The target is a TipAS antibiotic-recognition domain-containing protein from Actinomycetes.

Target sequence: MDEVSLYLDLVERVLREDPQQREGQAHMNALQRQWPDLAKQIAGTDLDPFSLDHRLPVYLAWVERQLGSSGSPADR

Starting nanobody (VHH), numbered sequentially along the chain: QLQLVESGGGLVQAGGSMRLSCAASRNIRLFEMGWHRQAPGKQRELVAKIYLIITDYADSVKGRFTISRDNTKNTVYLQMNSLKVEDTAVYYCAALDMITQEEYWGQGTQVTVSS

A model of the two together, with the target as the first chain:
Amino acid sequence: MDEVSLYLDLVERVLREDPQQREGQAHMNALQRQWPDLAKQIAGTDLDPFSLDHRLPVYLAWVERQLGSSGSPADR
Amino acid sequence: QLQLVESGGGLVQAGGSMRLSCAASRNIRLFEMGWHRQAPGKQRELVAKIYLIITDYADSVKGRFTISRDNTKNTVYLQMNSLKVEDTAVYYCAALDMITQEEYWGQGTQVTVSS
Repeated sequence: MDEVSLYLDLVERVLREDPQQREGQAHMNALQRQWPDLAKQIAGTDLDPFSLDHRLPVYLAWVERQLGSSGSPADR
Repeated sequence: QLQLVESGGGLVQAGGSMRLSCAASRNIRLFEMGWHRQAPGKQRELVAKIYLIITDYADSVKGRFTISRDNTKNTVYLQMNSLKVEDTAVYYCAALDMITQEEYWGQGTQVTVSS
């Protein structure tokens, strides 16, 4: 299982634990749980979707770049 | 480029059940997948959508229809139970790329509910 898939599985788990949370909140909570250094890099920046779900496209592009296998373009 | 191919449509009696499938040509984990329908003379309407585990349904189908996905098969399903004549429509699979916001559509599959 690649890291992007593991991340998305964790987002799904976080959503199940608290279905009321915003989608962007679930993404940041998941990132904080397993990749806290990455969460720290973007918390409070323009990439942070925690309170602003409209940032999710840019955030997801960034997460995919961080967690995708370097030297192995997994879905190519 | 994402290709979507619907299957499973056909004729069914009212009160019956039917499952639609939408096979995608690549990984769909970062897509919002959905089913839309268009009855003759009516506007196309959202039936159900799913992203990750988040689902949403049109009020007219809540409790009767269930959207689901199998990420290992790149396939999305629509389970339709307690079918009514008013569910008769062409059903379209749609995908929204959550990164690029590009939309992709299948060709549609006819569902006809007879009384």

All structures and effects on binding described here are computed, not measured.

## Variant 1: L30D

The change L30D puts aspartate in place of a CDR1 leucine that rests against target L8. Predicted affinity is much lower than for the starting design, which remains the running best. The variant cannot be placed reliably on the target, plausibly because a charged group is costly to bury against a hydrophobic side chain.

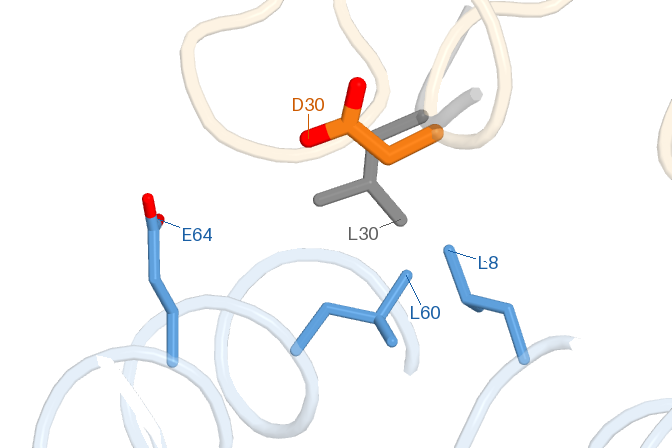
Binder change L30D, with the old side chain in gray, the new one in orange and target residues L8, L60 and E64 in blue. These views use one predicted model apiece and draw its polar contacts as dashes; the description keeps to bonds found in a majority of the models.

## Variant 2: L52H

In CDR2, L52H replaces a leucine lying against target L8 and E12 with histidine. Predicted affinity is lower, and the starting design is kept. No dependable binding pose emerges, so a preference for a nonpolar side chain here is only an inference.

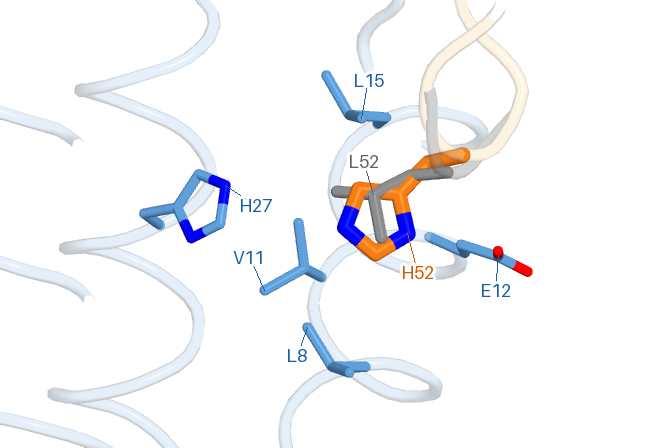
Binder change L52H beside target L8, V11, E12, L15 and H27.

## Variant 3: M98K

M98K introduces lysine in CDR3, where methionine only grazes target P57 and L60. This variant has higher predicted affinity and becomes the running best.

The lysine grazes the same two residues. Elsewhere, binder I54 loses contact with target E23, and binder R26 comes near the like-charged target R76. These contacts do not explain the gain, although an added positive charge may suit this generally acidic target.

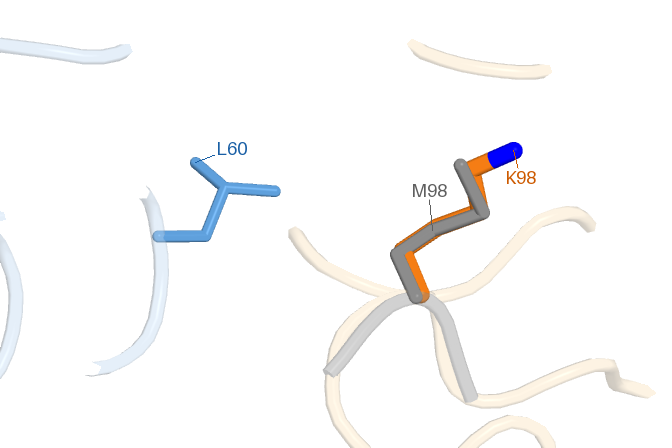
Binder change M98K with target L60.

## Variant 4: I54R

I54R exchanges a CDR2 isoleucine, in contact with target L15, for arginine. Predicted affinity is higher, so the change is carried forward alongside M98K. In place of the L15 contact, the arginine forms hydrogen bonds to the backbone of target P19 and Q21. Its length and several donor groups probably suit this loop, where backbone carbonyls are more available than within a helix.

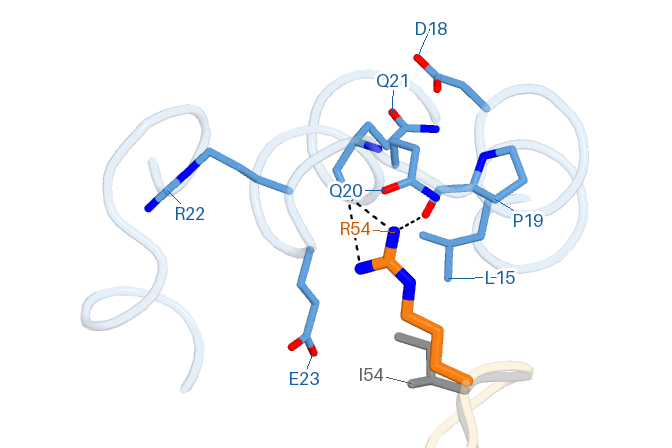
Binder change I54R with target L15 and the stretch from D18 to E23.

## Variant 5: R29Q

R29Q substitutes glutamine for a CDR1 arginine that lies against target L8 and forms salt bridges with target D9 and E12. The result is lower predicted affinity, and arginine stays.

Glutamine keeps the L8 contact and hydrogen-bonds to D9, but a neutral amide cannot form either salt bridge. New contacts from binder Y51 and L52 to target E23, and from binder N71 to target E12, apparently do not make up the loss.

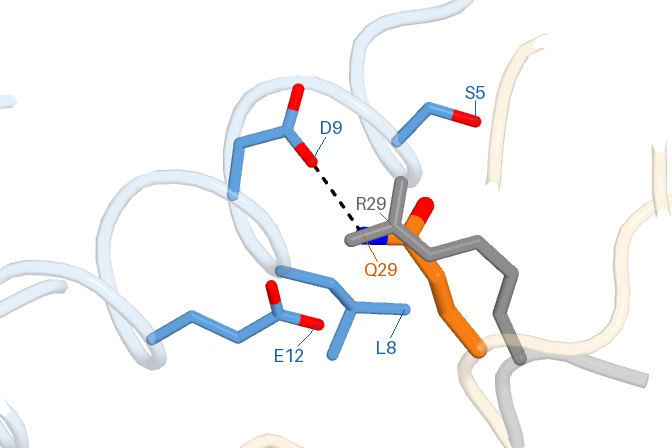
Binder change R29Q beside target S5, L8, D9 and E12.

## Variant 6: L52H

L52H is now made in the design carrying M98K and I54R, where the leucine touches target E12 and L15. Predicted affinity is again lower, and the change is dropped. The histidine sits against target V11 and L15 and hydrogen-bonds to target H27, but leaves E12. The new bond may not repay the cost of removing water from a polar ring.

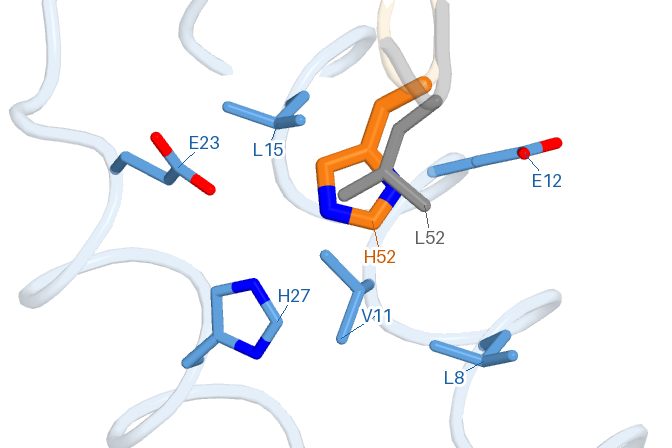
Binder change L52H among target L8, V11, E12, L15, E23 and H27.

## Variant 7: L30D

L30D is applied to the running best, in which the leucine contacts both target L8 and L60. The variant is set aside with far lower predicted affinity. As in variant 1, its position on the target is uncertain, consistent with a carboxylate being poorly tolerated at this hydrophobic patch.

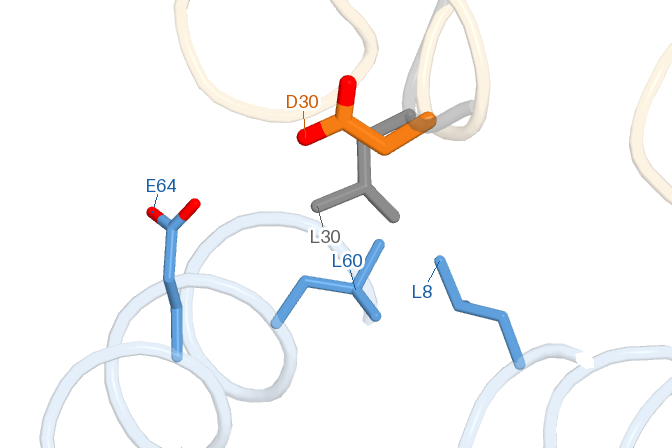
Binder change L30D, with the variant laid onto the earlier design's pose, near target L8, L60 and E64.

## Variant 8: L52N

L52N swaps the leucine touching target E12 and L15 for asparagine, which is similar in shape but polar. Predicted affinity is lower, leaving the running best unchanged. Asparagine touches the same two residues, but binder R29 loses its salt bridge to target E12. Taken with the histidine variants, this suggests that position 52 needs nonpolar character as well as reach.

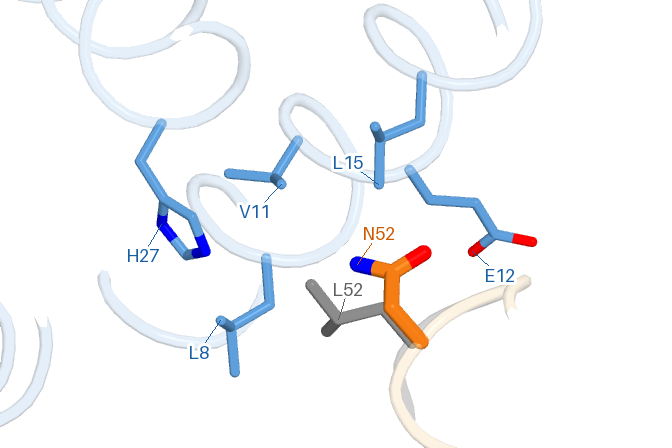
Binder change L52N with target L8, V11, E12, L15 and H27.

## Variant 9: I99L

In CDR3, I99L converts an isoleucine resting on target L60 and A61 into its isomer leucine. Predicted affinity is much lower, and isoleucine is retained. Leucine has the same partners, so the contacts do not account for the drop. Isoleucine's branch next to the backbone may fit the helix surface better or help hold the shape of CDR3.

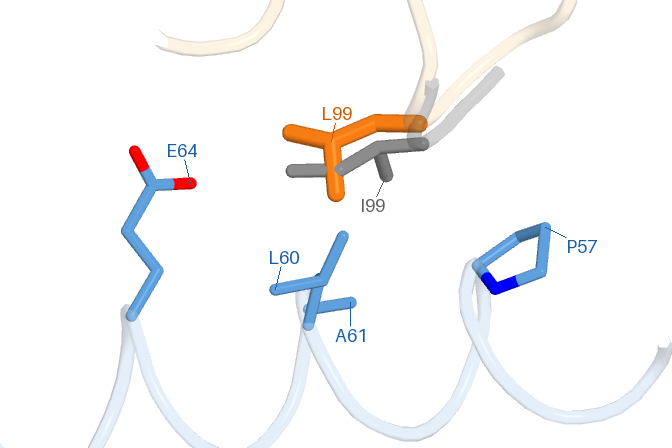
Binder change I99L beside target P57, L60, A61 and E64.

## Variant 10: L30I

L30I places isoleucine where the binder's leucine meets target L8 and L60. With far lower predicted affinity, the variant is not kept. Isoleucine only brushes L8 and no longer reaches L60, while binder L52 shifts from target L15 toward L8 and V11. Moving the branch toward the backbone probably leaves too little bulk at the tip to span the patch.

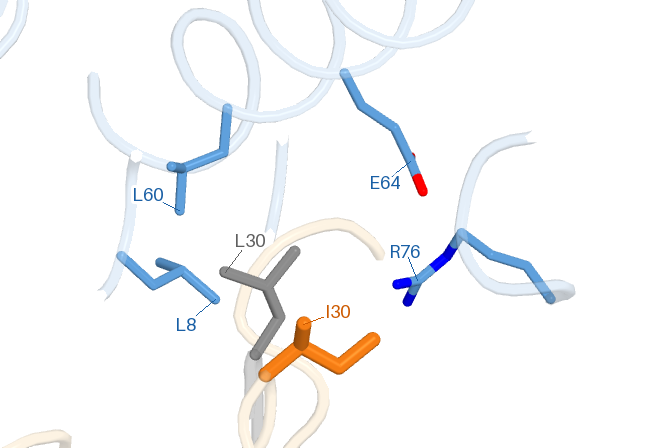
Binder change L30I with target L8, L60, E64 and R76.

## Variant 11: R29K

R29K puts lysine in place of the arginine that contacts target L8 and pairs with target D9 and E12. Predicted affinity is much lower, so the running best stands.

Lysine keeps L8 and the D9 salt bridge, and also touches target S5 and hydrogen-bonds to its backbone. Like glutamine, it loses E12, suggesting that arginine's broad guanidinium group is needed to engage both acids. Why lysine fares worse than neutral glutamine is not clear from the contacts.

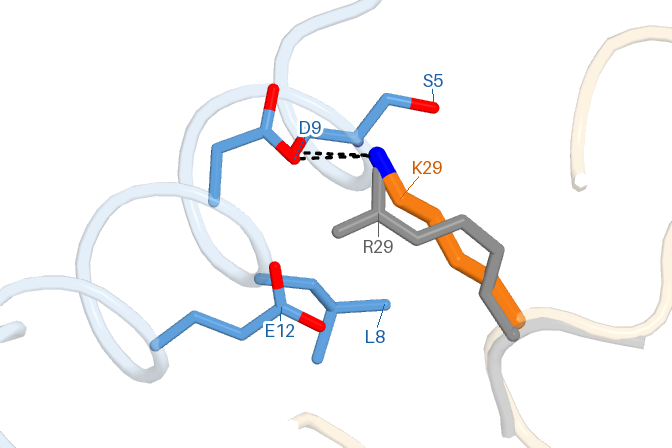
Binder change R29K beside target S5, L8, D9 and E12.

## Variant 12: L30F

L30F brings an aromatic ring to the site where leucine touches target L8 and L60. This gives far lower predicted affinity and is not carried forward.

Phenylalanine keeps both contacts and adds target V4 and E64. However, binder R29 gives up its salt bridges to target D9 and E12 and turns toward D2, V4 and S5. The larger ring seems to gain its contacts at its neighbour's expense.

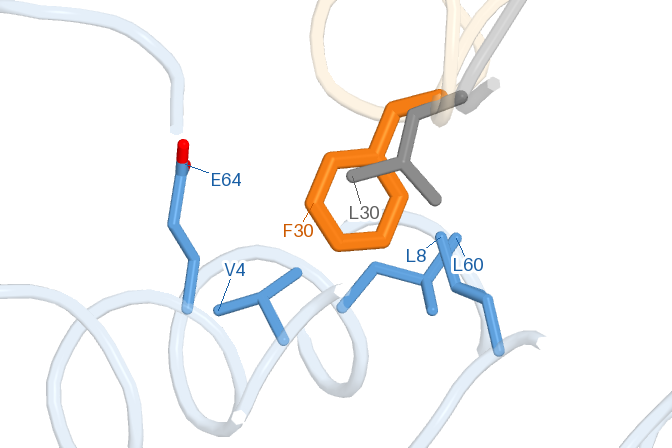
Binder change L30F among target V4, L8, L60 and E64.

## Variant 13: I99F

I99F replaces the isoleucine on target L60 and A61 with phenylalanine. Predicted affinity is far lower, and the change is discarded. The ring contacts target V4, L8, L60 and E64 but not A61. Binder L30 loses target L60, while binder L52 gains target V11. The ring may intrude on the space used by L30; together with I99L, this points to a strict shape requirement.

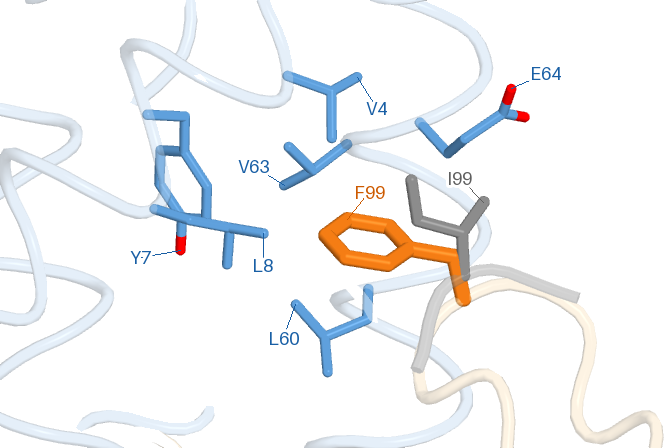
Binder change I99F, with the old binder laid onto the new pose, near target V4, Y7, L8, L60, V63 and E64.

## Variant 14: K98Y

K98Y substitutes tyrosine for the CDR3 lysine, which now lightly touches target E23, P57 and L60. Much lower predicted affinity follows, and lysine stays. Tyrosine settles against target L56, and binder L52 loses target L15. Since lysine outperforms both methionine and tyrosine with little direct contact, its advantage may lie in longer-range attraction to acidic residues such as target E23.

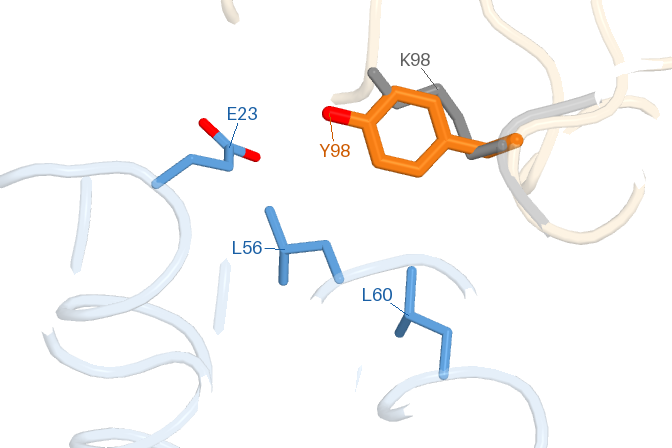
Binder change K98Y with target E23, L56 and L60.

## Variant 15: Y51W

In CDR2, Y51W exchanges a tyrosine lying against target E23 for tryptophan. Predicted affinity is higher, and the change joins M98K and I54R in the running best.

Tryptophan keeps the E23 contact and adds a hydrogen bond to it. Binder L52 also reaches E23, although binder L30 loses target L60. The indole probably helps by offering both a broad face for packing and an NH donor for the glutamate.

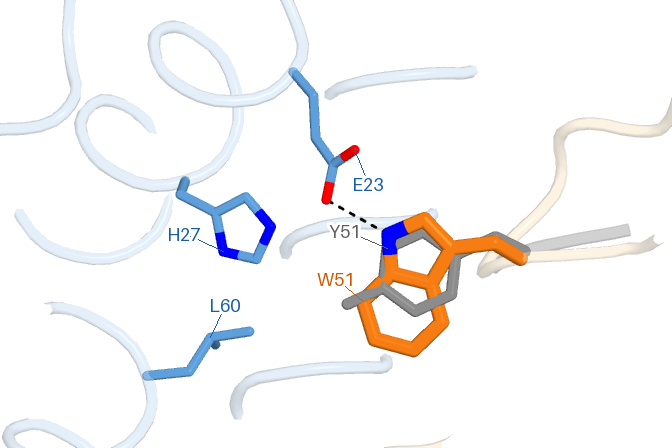
Binder change Y51W beside target E23, H27 and L60.

## Variant 16: L30V

L30V introduces valine in place of the leucine, which now sits against target V4 and L8. The variant shows much lower predicted affinity and is dropped. Valine makes only glancing contact with either residue. Binder W51 loses its packing against target E23, while binder R29 gains contact with target S5 and a hydrogen bond to the L8 backbone. Like isoleucine, valine appears unable to fill the space that leucine occupies.

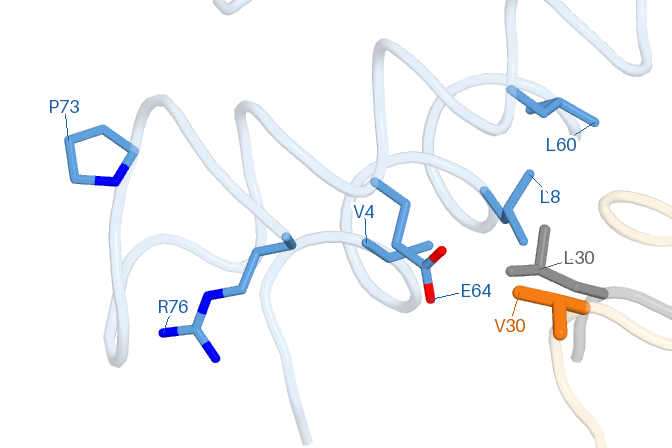
Binder change L30V with target V4, L8, L60, E64, P73 and R76.

## Variant 17: F31Y

F31Y adds a hydroxyl to a CDR1 phenylalanine that has no consistent contact with the target. Predicted affinity is essentially unchanged, and the running best keeps phenylalanine. Tyrosine finds no lasting partner either, which probably explains why the change matters so little.

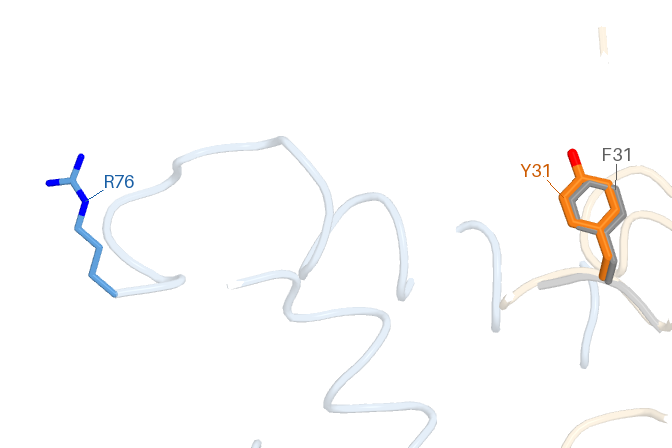
Binder change F31Y with target R76.

## The best design and what the target favors

The best design overall is variant 15, which carries Y51W, I54R and M98K. Its predicted affinity is much higher than that of the starting nanobody, and its interface is modelled with confidence.

Final sequence: QLQLVESGGGLVQAGGSMRLSCAASRNIRLFEMGWHRQAPGKQRELVAKIWLIRTDYADSVKGRFTISRDNTKNTVYLQMNSLKVEDTAVYYCAALDKITQEEYWGQGTQVTVSS

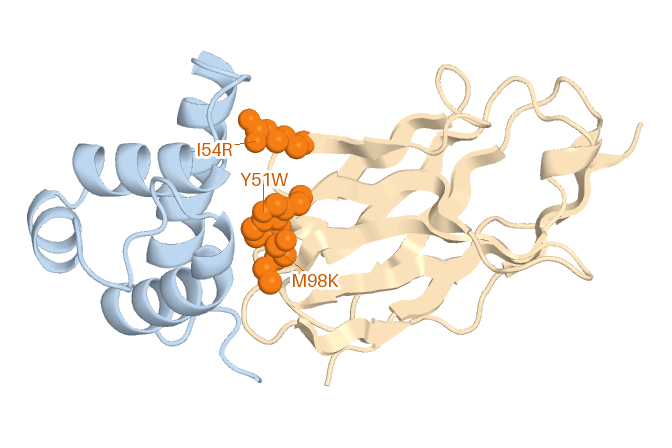
The whole final complex, with the target in pale blue, the binder in pale orange and the side chains that differ from the start as orange spheres.

The predictions favor precisely shaped aliphatic side chains against the target's helices. Binder L30 covers target V4 and L8, and binder I99 lies against target L60, A61 and E64 as well as the loop residue R76. Binder L52 and I53 rest on target E12 and L15, although position 53 is untested. Also untested is binder D97, which forms a salt bridge with target R76.

Around these contacts, the predictions favor positive charges and hydrogen-bond donors on the binder: arginine at 29 to bridge target D9 and E12, tryptophan at 51 for target E23, and arginine at 54 for the backbone of target P19 and Q21. Lysine is preferred at 98, possibly for its charge.

They disfavor polar residues at 52, aspartate or β-branched residues at 30, and the aromatic rings tried at 30, 98 and 99, even where these add contacts. Chemical similarity is no safeguard at this interface, since R29K, L30I and I99L each give much lower predicted affinity.